The target is a DUF2187 domain-containing protein from Ligilactobacillus.

Target sequence: MLNNFLGKNVRIIDDDNMEWRGYVRSIETPEDSDDGQWWLDIVNVNKPGFKTGLSISEHEIKEISEII

Starting binder: SNMTPLEKFEEVLKILKEIKEILESEEGPFISVAATREIQKKFRKIFKLLDGNPVGEEIAKKSGGSKVLVKDLAKDIEKAIKLIEEAIKKEQ

Modelled complex:
């Protein structure tokens, strides 16, 4: 359940098989989102060009796991 | 994938122009949430295409990715377009 990742450092594999690591700052629910999807806002992203963060939807996430 | 460096640069140029069009259709001074998400998805494709290429690192530095104003990101996109156009010329 994506809500379990709020406030955690995560590793994500996206739908293009790219790896992302960062901190889940906020989650937008289907009720609040424009497209009815869960959206994660990730900060401290491990890639240049995403210093203000990454927004990624549930349908773009193939894998997500917590990093200790 | 099977793309040559020139084909990758041409695809990146196309995507950068798509981002420019999204920014031009924004109504406010701030980039909307929907536009931000679409633009970020397009940047993810750009950086995948340019993986291992120094041009991609230069775009990341100059684009910043941290802009919230339409005007500021549009300037970054124009700089990225010029960099890619120069790379295309060198490959020809």
């Amino acid at each position: 359940m994506l809500n379990n990742f709020l406030g955690k450092n995560v590793r994500i594999i996206d739908d293009d098989n790219m790896e992302w690591r960062g901190y889940v700052r906020s989650i937008e629910t289907p009720e609040d989102s424009d497209d009815g999807q869960w959206w994660l806002d990730i900060v401290n992203v491990n890639k240049p060009g995403f210093k203000t963060g990454l927004s990624i939807s549930e349908h773009e996430i193939k894998e997500i796991s917590e990093i200790i | 994938s099977n793309m040559t460096p020139l084909e990758k640069f041409e695809e990146v140029l196309k995507i950068l122009k798509e981002i420019k069009e999204i920014l031009e259709s924004e109504e406010g001074p701030f980039i909307s949430v929907a536009a931000t998400r679409e633009i970020q998805k397009k940047f993810r494709k750009i950086f995948k295409l340019l993986d291992g290429n120094p041009v991609g690192e230069e775009i990341a530095k100059k684009s910043g990715g941290s802009k919230v104003l339409v005007k500021d990101l549009a300037k970054d996109i124009e700089k990225a377009i010029k960099l890619i156009e120069e790379a295309i010329k060198k490959e020809q």

Every structure and outcome here is a computational prediction, and none has been measured in an experiment.

## Candidate 1: R44P and S66T

We begin with R44P in the binder's second helix and S66T in a loop, and the result is expected to be a weaker binder. Proline tends to break helices, which may matter. But the model cannot place either this candidate or the start reliably on the target, so we have no contacts to compare. The start remains the current lead.

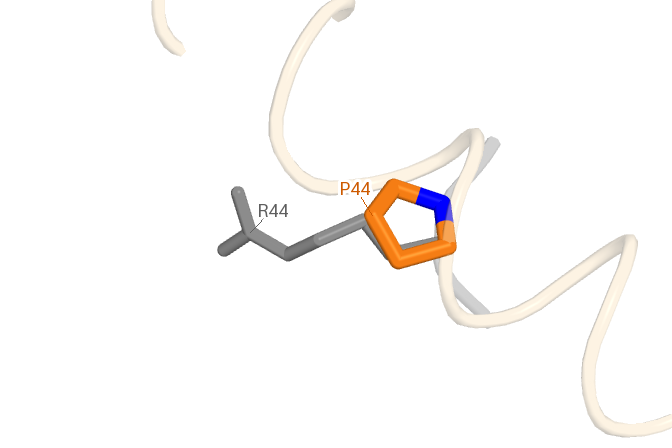
R44P, with the old binder laid onto the new pose: old side chains are gray, new ones orange and target residues blue, though none is near enough to appear here. Each close-up shows one of several predicted models, with close polar atoms joined by dashes; some don't hold up in repeat predictions, and the text doesn't count them.

## Candidate 2: A60S and S66G

Pairing A60S, in the third helix, with S66G leaves predicted binding about the same. One mutation adds a hydroxyl and the other frees the backbone, yet the binder's position stays uncertain. Neither is kept.

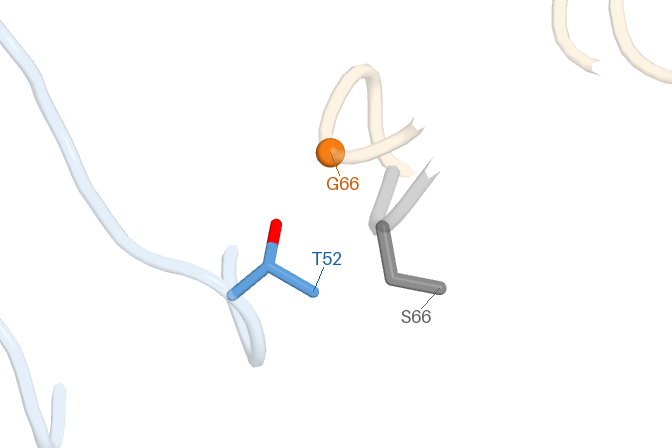
S66G beside target T52.

## Candidate 3: R37Y

With R37Y in the second helix, the design is less likely to bind, by the model. A flexible, positive side chain becomes a neutral ring, but without a trustworthy complex we cannot say which change matters.

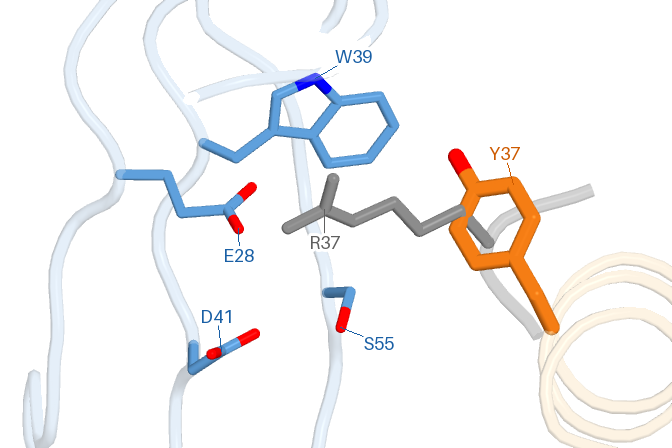
R37Y with target E28, W39, D41 and S55.

## Candidate 4: R44E

R44E is predicted to destabilize the complex. Turning a positive charge negative could be costly against a target so rich in acidic residues, although there are no dependable contacts to confirm that.

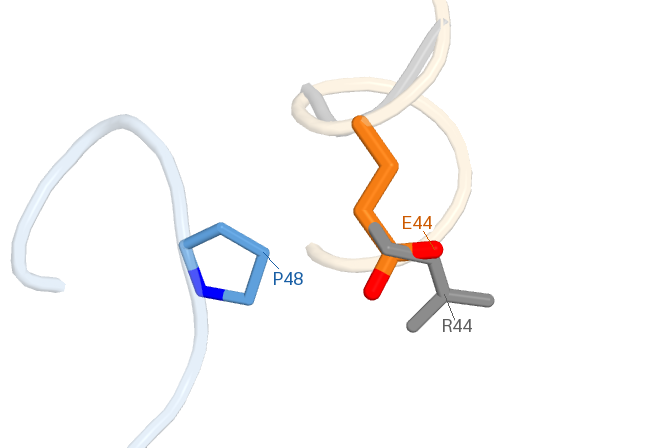
R44E near target P48, with the old binder laid onto the new pose.

## Candidate 5: R44L and K48Q

Together, R44L and K48Q are expected to give a weaker binder. Both remove positive charge from the second helix. The binder's placement is still unresolved, and we cannot divide the effect between them.

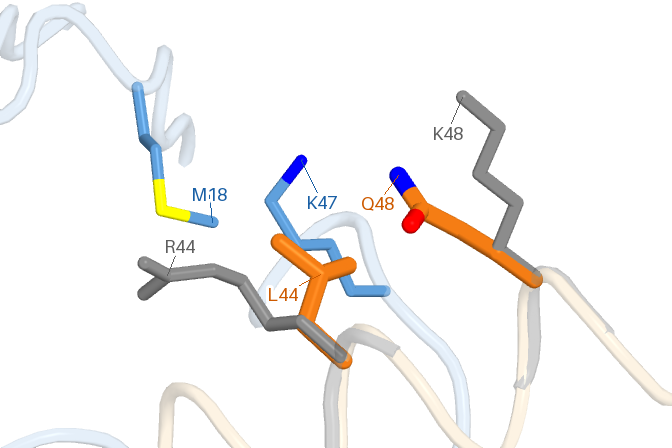
R44L and K48Q near target M18 and K47, with the old binder overlaid on the new pose.

## Candidate 6: G65L and S66G

The neighboring loop mutations G65L and S66G make binding less likely, by the model. They shift a glycine along by one place and add a bulky side chain. Again there is no reliable interface to explain the result, and the start is still the current lead.

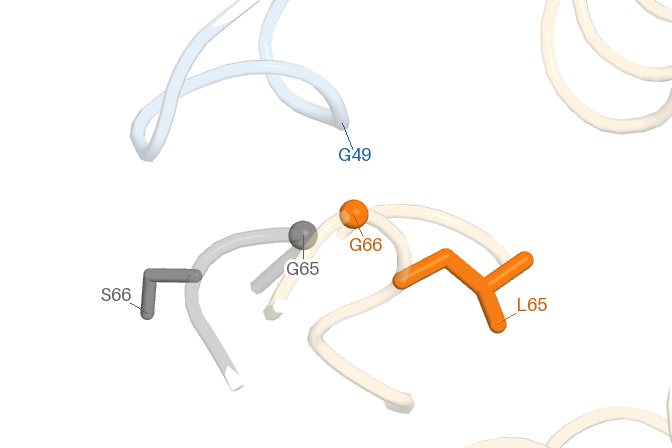
G65L and S66G near target G49, with the old binder overlaid on the new pose.

## Candidate 7: F47L and S66G

Combining F47L, in the second helix, with S66G is predicted to stabilize the complex. The model now settles on a binding position: binder L47 rests against target M18 and F50, while binder G66 just grazes target G49 and T52.

Leucine may fit that hydrophobic patch more easily than phenylalanine. The earlier pairs containing S66G brought no gain, but neither mutation is tested alone, so the credit stays with the pair. Both go forward in the current lead.

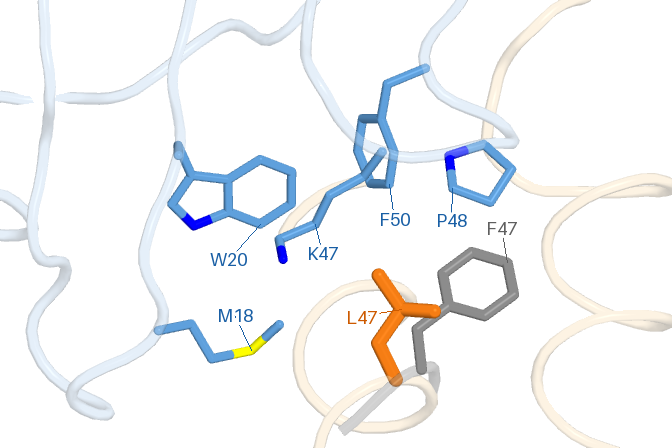
F47L among target M18, W20, K47, P48 and F50.

## Candidate 8: K48A

Add K48A in the second helix, and we expect a much stronger binder. The lysine lay against target D16 and M18 and hydrogen-bonded to the D16 backbone. Alanine keeps just the M18 contact.

Elsewhere, binder R44 gains a salt bridge to target D15 and contact with target I56. Binder K41 loses its salt bridge to target E60, and binder L47 leaves target M18. Perhaps a short side chain lets the helix seat itself better, which could outweigh a lost hydrogen bond. K48A joins the current lead.

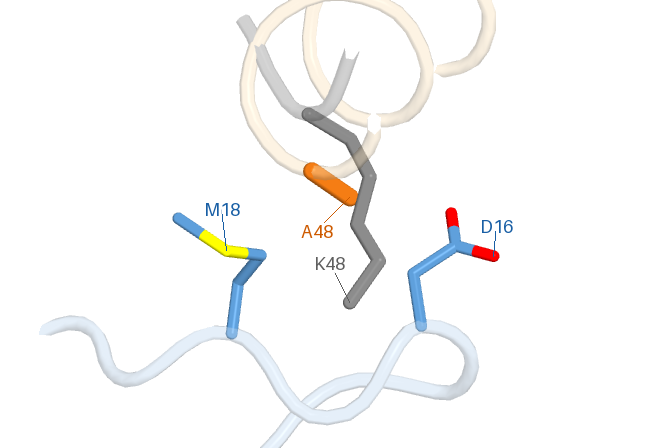
K48A with target D16 and M18.

## Candidate 9: G64D

The loop mutation G64D makes the design more likely to bind, by the model. Glycine only brushed target K51. Aspartate sits against target K51 and T52, hydrogen-bonding to both backbones and to the T52 side chain, so it plausibly fastens one loop to the other.

Binder Q40, F43 and R44 also gain contact with target S55, G49 and F50, respectively. In exchange, hydrogen bonds from binder R37 to target S55 and from binder Q40 to target G53 disappear, as does the salt bridge to target D15. We carry G64D forward.

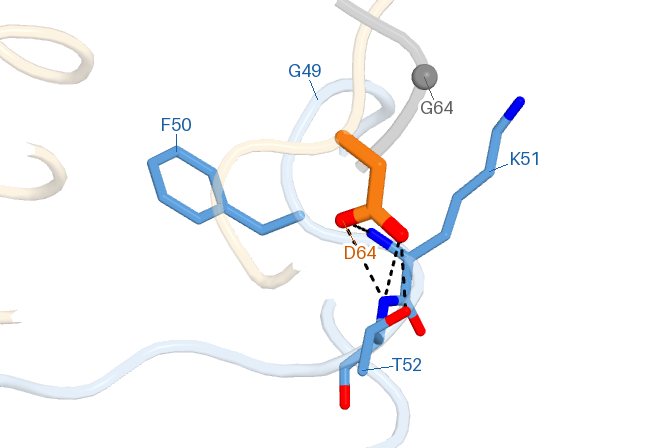
G64D with target G49, F50, K51 and T52.

## Candidate 10: G65I

Next door, G65I is predicted to destabilize the complex. Binder G65 made a backbone-to-backbone hydrogen bond with target G49, whereas isoleucine merely skims target G49 and F50. A branched side chain may be hard to accommodate where the backbones meet.

The second helix changes its contacts too: binder R44, for example, regains target D15 but loses its hydrogen bond to the backbone of target S55. The glycine stays.

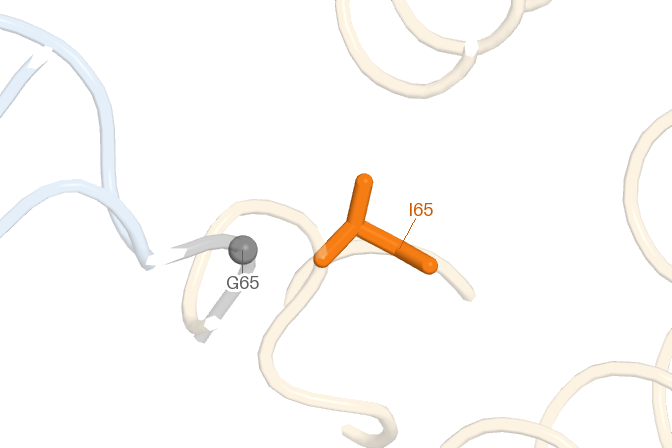
G65I, with the old binder laid onto the new pose and no target residue close enough to draw.

## Candidate 11: D51H

D51H, in the loop after the second helix, makes no clear difference to predicted binding. Histidine touches target M18 just as aspartate did, suggesting that this contact does not need a negative charge. The current lead is unchanged.

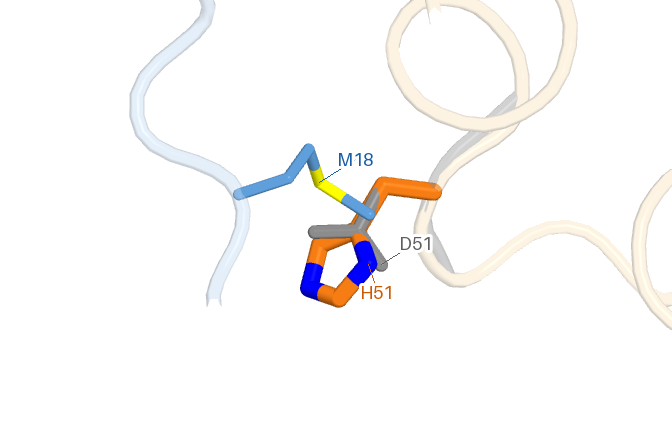
D51H beside target M18.

## Candidate 12: A48F and G65Q

A candidate carrying A48F and G65Q is expected to be a weaker binder. Phenylalanine touches target D16 and M18, both of which alanine reaches in the current lead. Glutamine preserves the backbone bond to target G49 and adds contact with target F50.

The losses lie elsewhere: binder Q40, F43 and R44 give up packing against target S55, G49 and L54, respectively, although Q40 gains a hydrogen bond to target G53. Extra bulk at either mutated site may shift the binder, and we keep neither mutation.

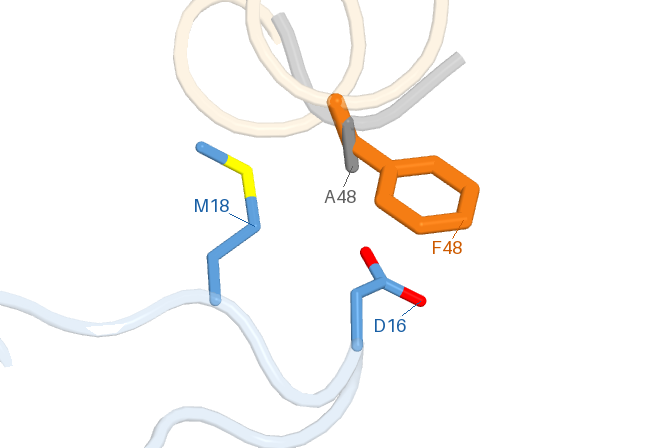
A48F with target D16 and M18.

## Candidate 13: D51V

With D51V, the design is about as likely to bind as before, by the model. Valine also meets target M18. Acidic, aromatic and hydrophobic side chains all seem acceptable at this position, and the current lead retains aspartate.

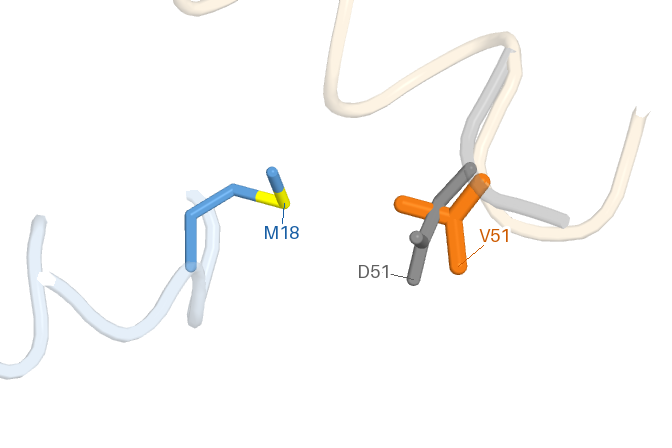
D51V beside target M18.

## Candidate 14: Q40F

In the second helix, Q40F is predicted to destabilize the complex. Glutamine lies along target F50, L54 and S55 and hydrogen-bonds to the S55 backbone. Phenylalanine covers the same residues plus target G53, but its ring cannot make that bond.

Binder R44 loses its own bond to the same backbone. New interactions, including one between binder R37 and target S55, apparently do not compensate. This stretch of target backbone seems to need polar partners, so glutamine stays.

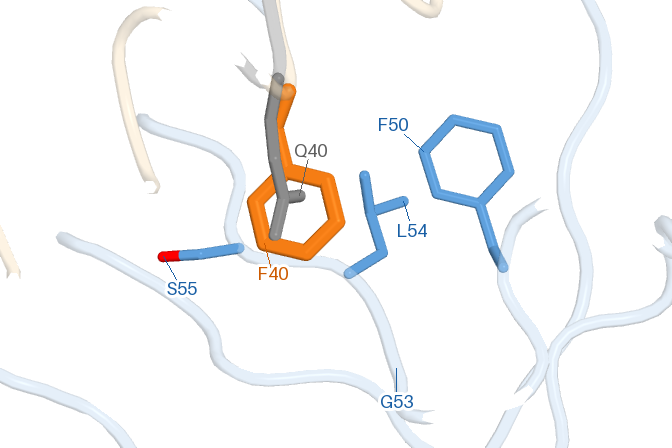
Q40F with target F50, G53, L54 and S55.

## Candidate 15: K41N

One residue along, K41N leaves the expected binding strength essentially level. Lysine had only a glancing contact with target E60, and asparagine forms a hydrogen bond to it. That bond may simply offset the lost charge attraction, and the mutation is not kept.

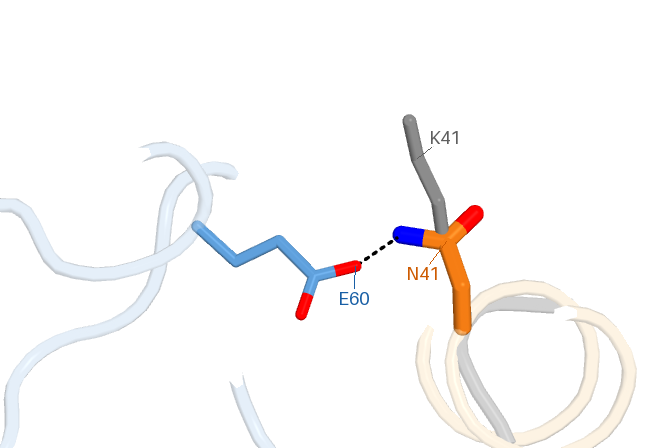
K41N beside target E60.

## Candidate 16: R37V

R37V lowers the likelihood of binding, by the model. Arginine formed a salt bridge with target E28 and leaned against target W39. Valine retains only the tryptophan contact, which points to the charge pairing as the missing piece. We keep arginine.

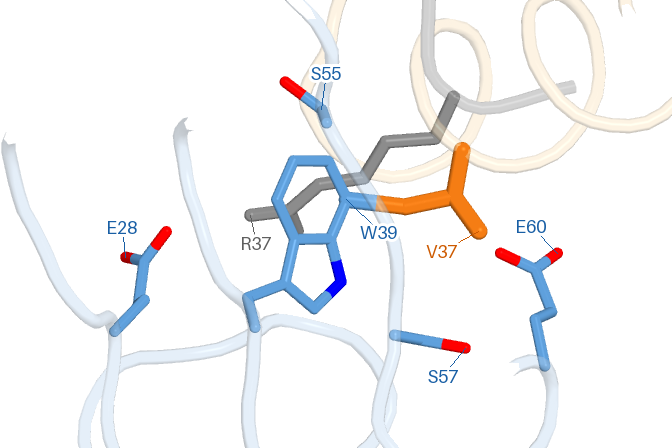
R37V with target E28, W39, S55, S57 and E60.

## Candidate 17: R44H

R44H is expected to produce a far weaker binder. Consider how much this arginine does: it forms salt bridges with target D14 and E60, hydrogen-bonds to the backbone of target S55, and nestles among target W20, F50, L54 and I56.

Histidine, shorter and mostly neutral, touches target M18, W20, K47 and F50 but makes none of those polar bonds. Binder R37 also switches from target E28 to D14, and binder K45 loses its salt bridge to target D16. The arginine appears to hold the whole helix in register, and it stays.

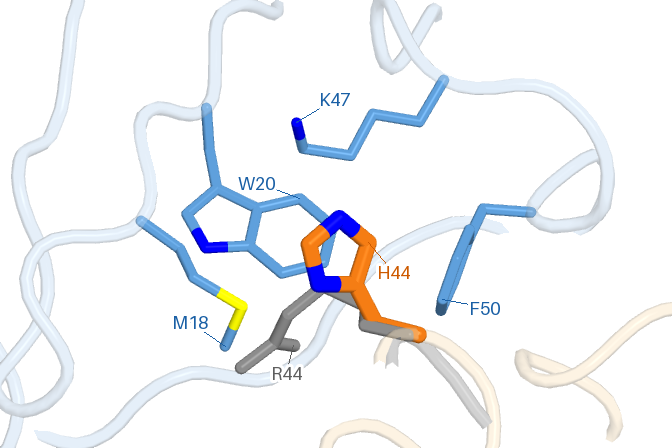
R44H with target M18, W20, K47 and F50, with the old binder overlaid on the new pose.

## Candidate 18: R44G and K45R

R44G together with K45R is predicted to destabilize the complex severely. In the current lead, these positions form salt bridges to target D14, E60 and D16. After the mutations, the model can no longer place the binder with confidence. Losing R44 is a plausible cause, given R44H, though K45R is not tested alone. Neither is kept.

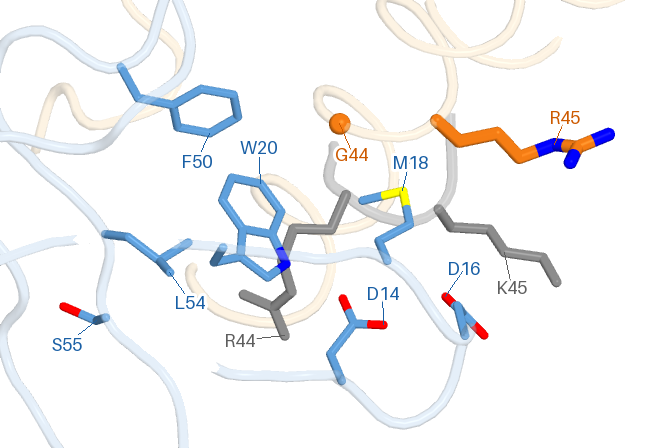
R44G and K45R with target D14, D16, M18, W20, F50, L54 and S55.

## What the predictions favor

The best design overall is candidate 9, which carries F47L, K48A, G64D and S66G. It has a confidently modelled interface and is expected to be a much stronger binder than the start.

Final binder: SNMTPLEKFEEVLKILKEIKEILESEEGPFISVAATREIQKKFRKILALLDGNPVGEEIAKKSDGGKVLVKDLAKDIEKAIKLIEEAIKKEQ

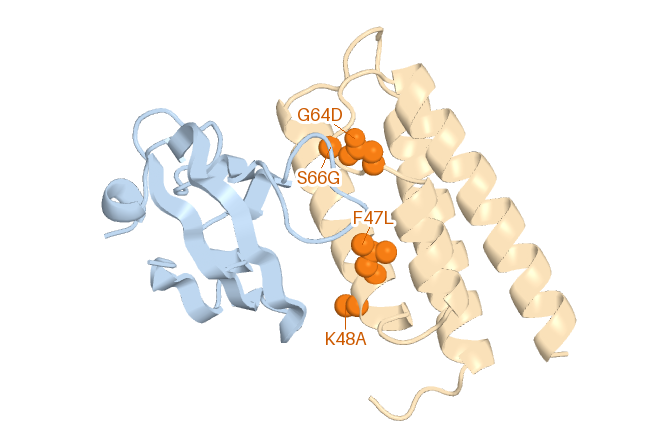
The whole final complex, with the target pale blue, the binder pale orange and the side chains that differ from the start as orange spheres.

So what does this target want? The predictions favor a helix that brings positive charges to its acidic residues. At the center is binder R44, long enough to cross the hydrophobic patch around target W20 and F50 while pairing with target D14 and E60. Binder R37 and K45 pair with target E28 and D16, and binder Q40 offers a polar group to the backbone of target S55.

Around that core, binder F43 meets target G49 and F50, and the model prefers a small alanine at binder position 48. Binder L47 and G66 are supported as a pair. The target's loop is held through hydrogen bonds, from the backbones of binder A60 and G65 to target G49, and from binder D64 to target K51 and T52.

Binder positions 41 and 51 tolerate the substitutions tried. The predictions argue against replacing R37 or R44, putting a hydrophobic ring at position 40, or adding bulk at position 65 and probably at 48.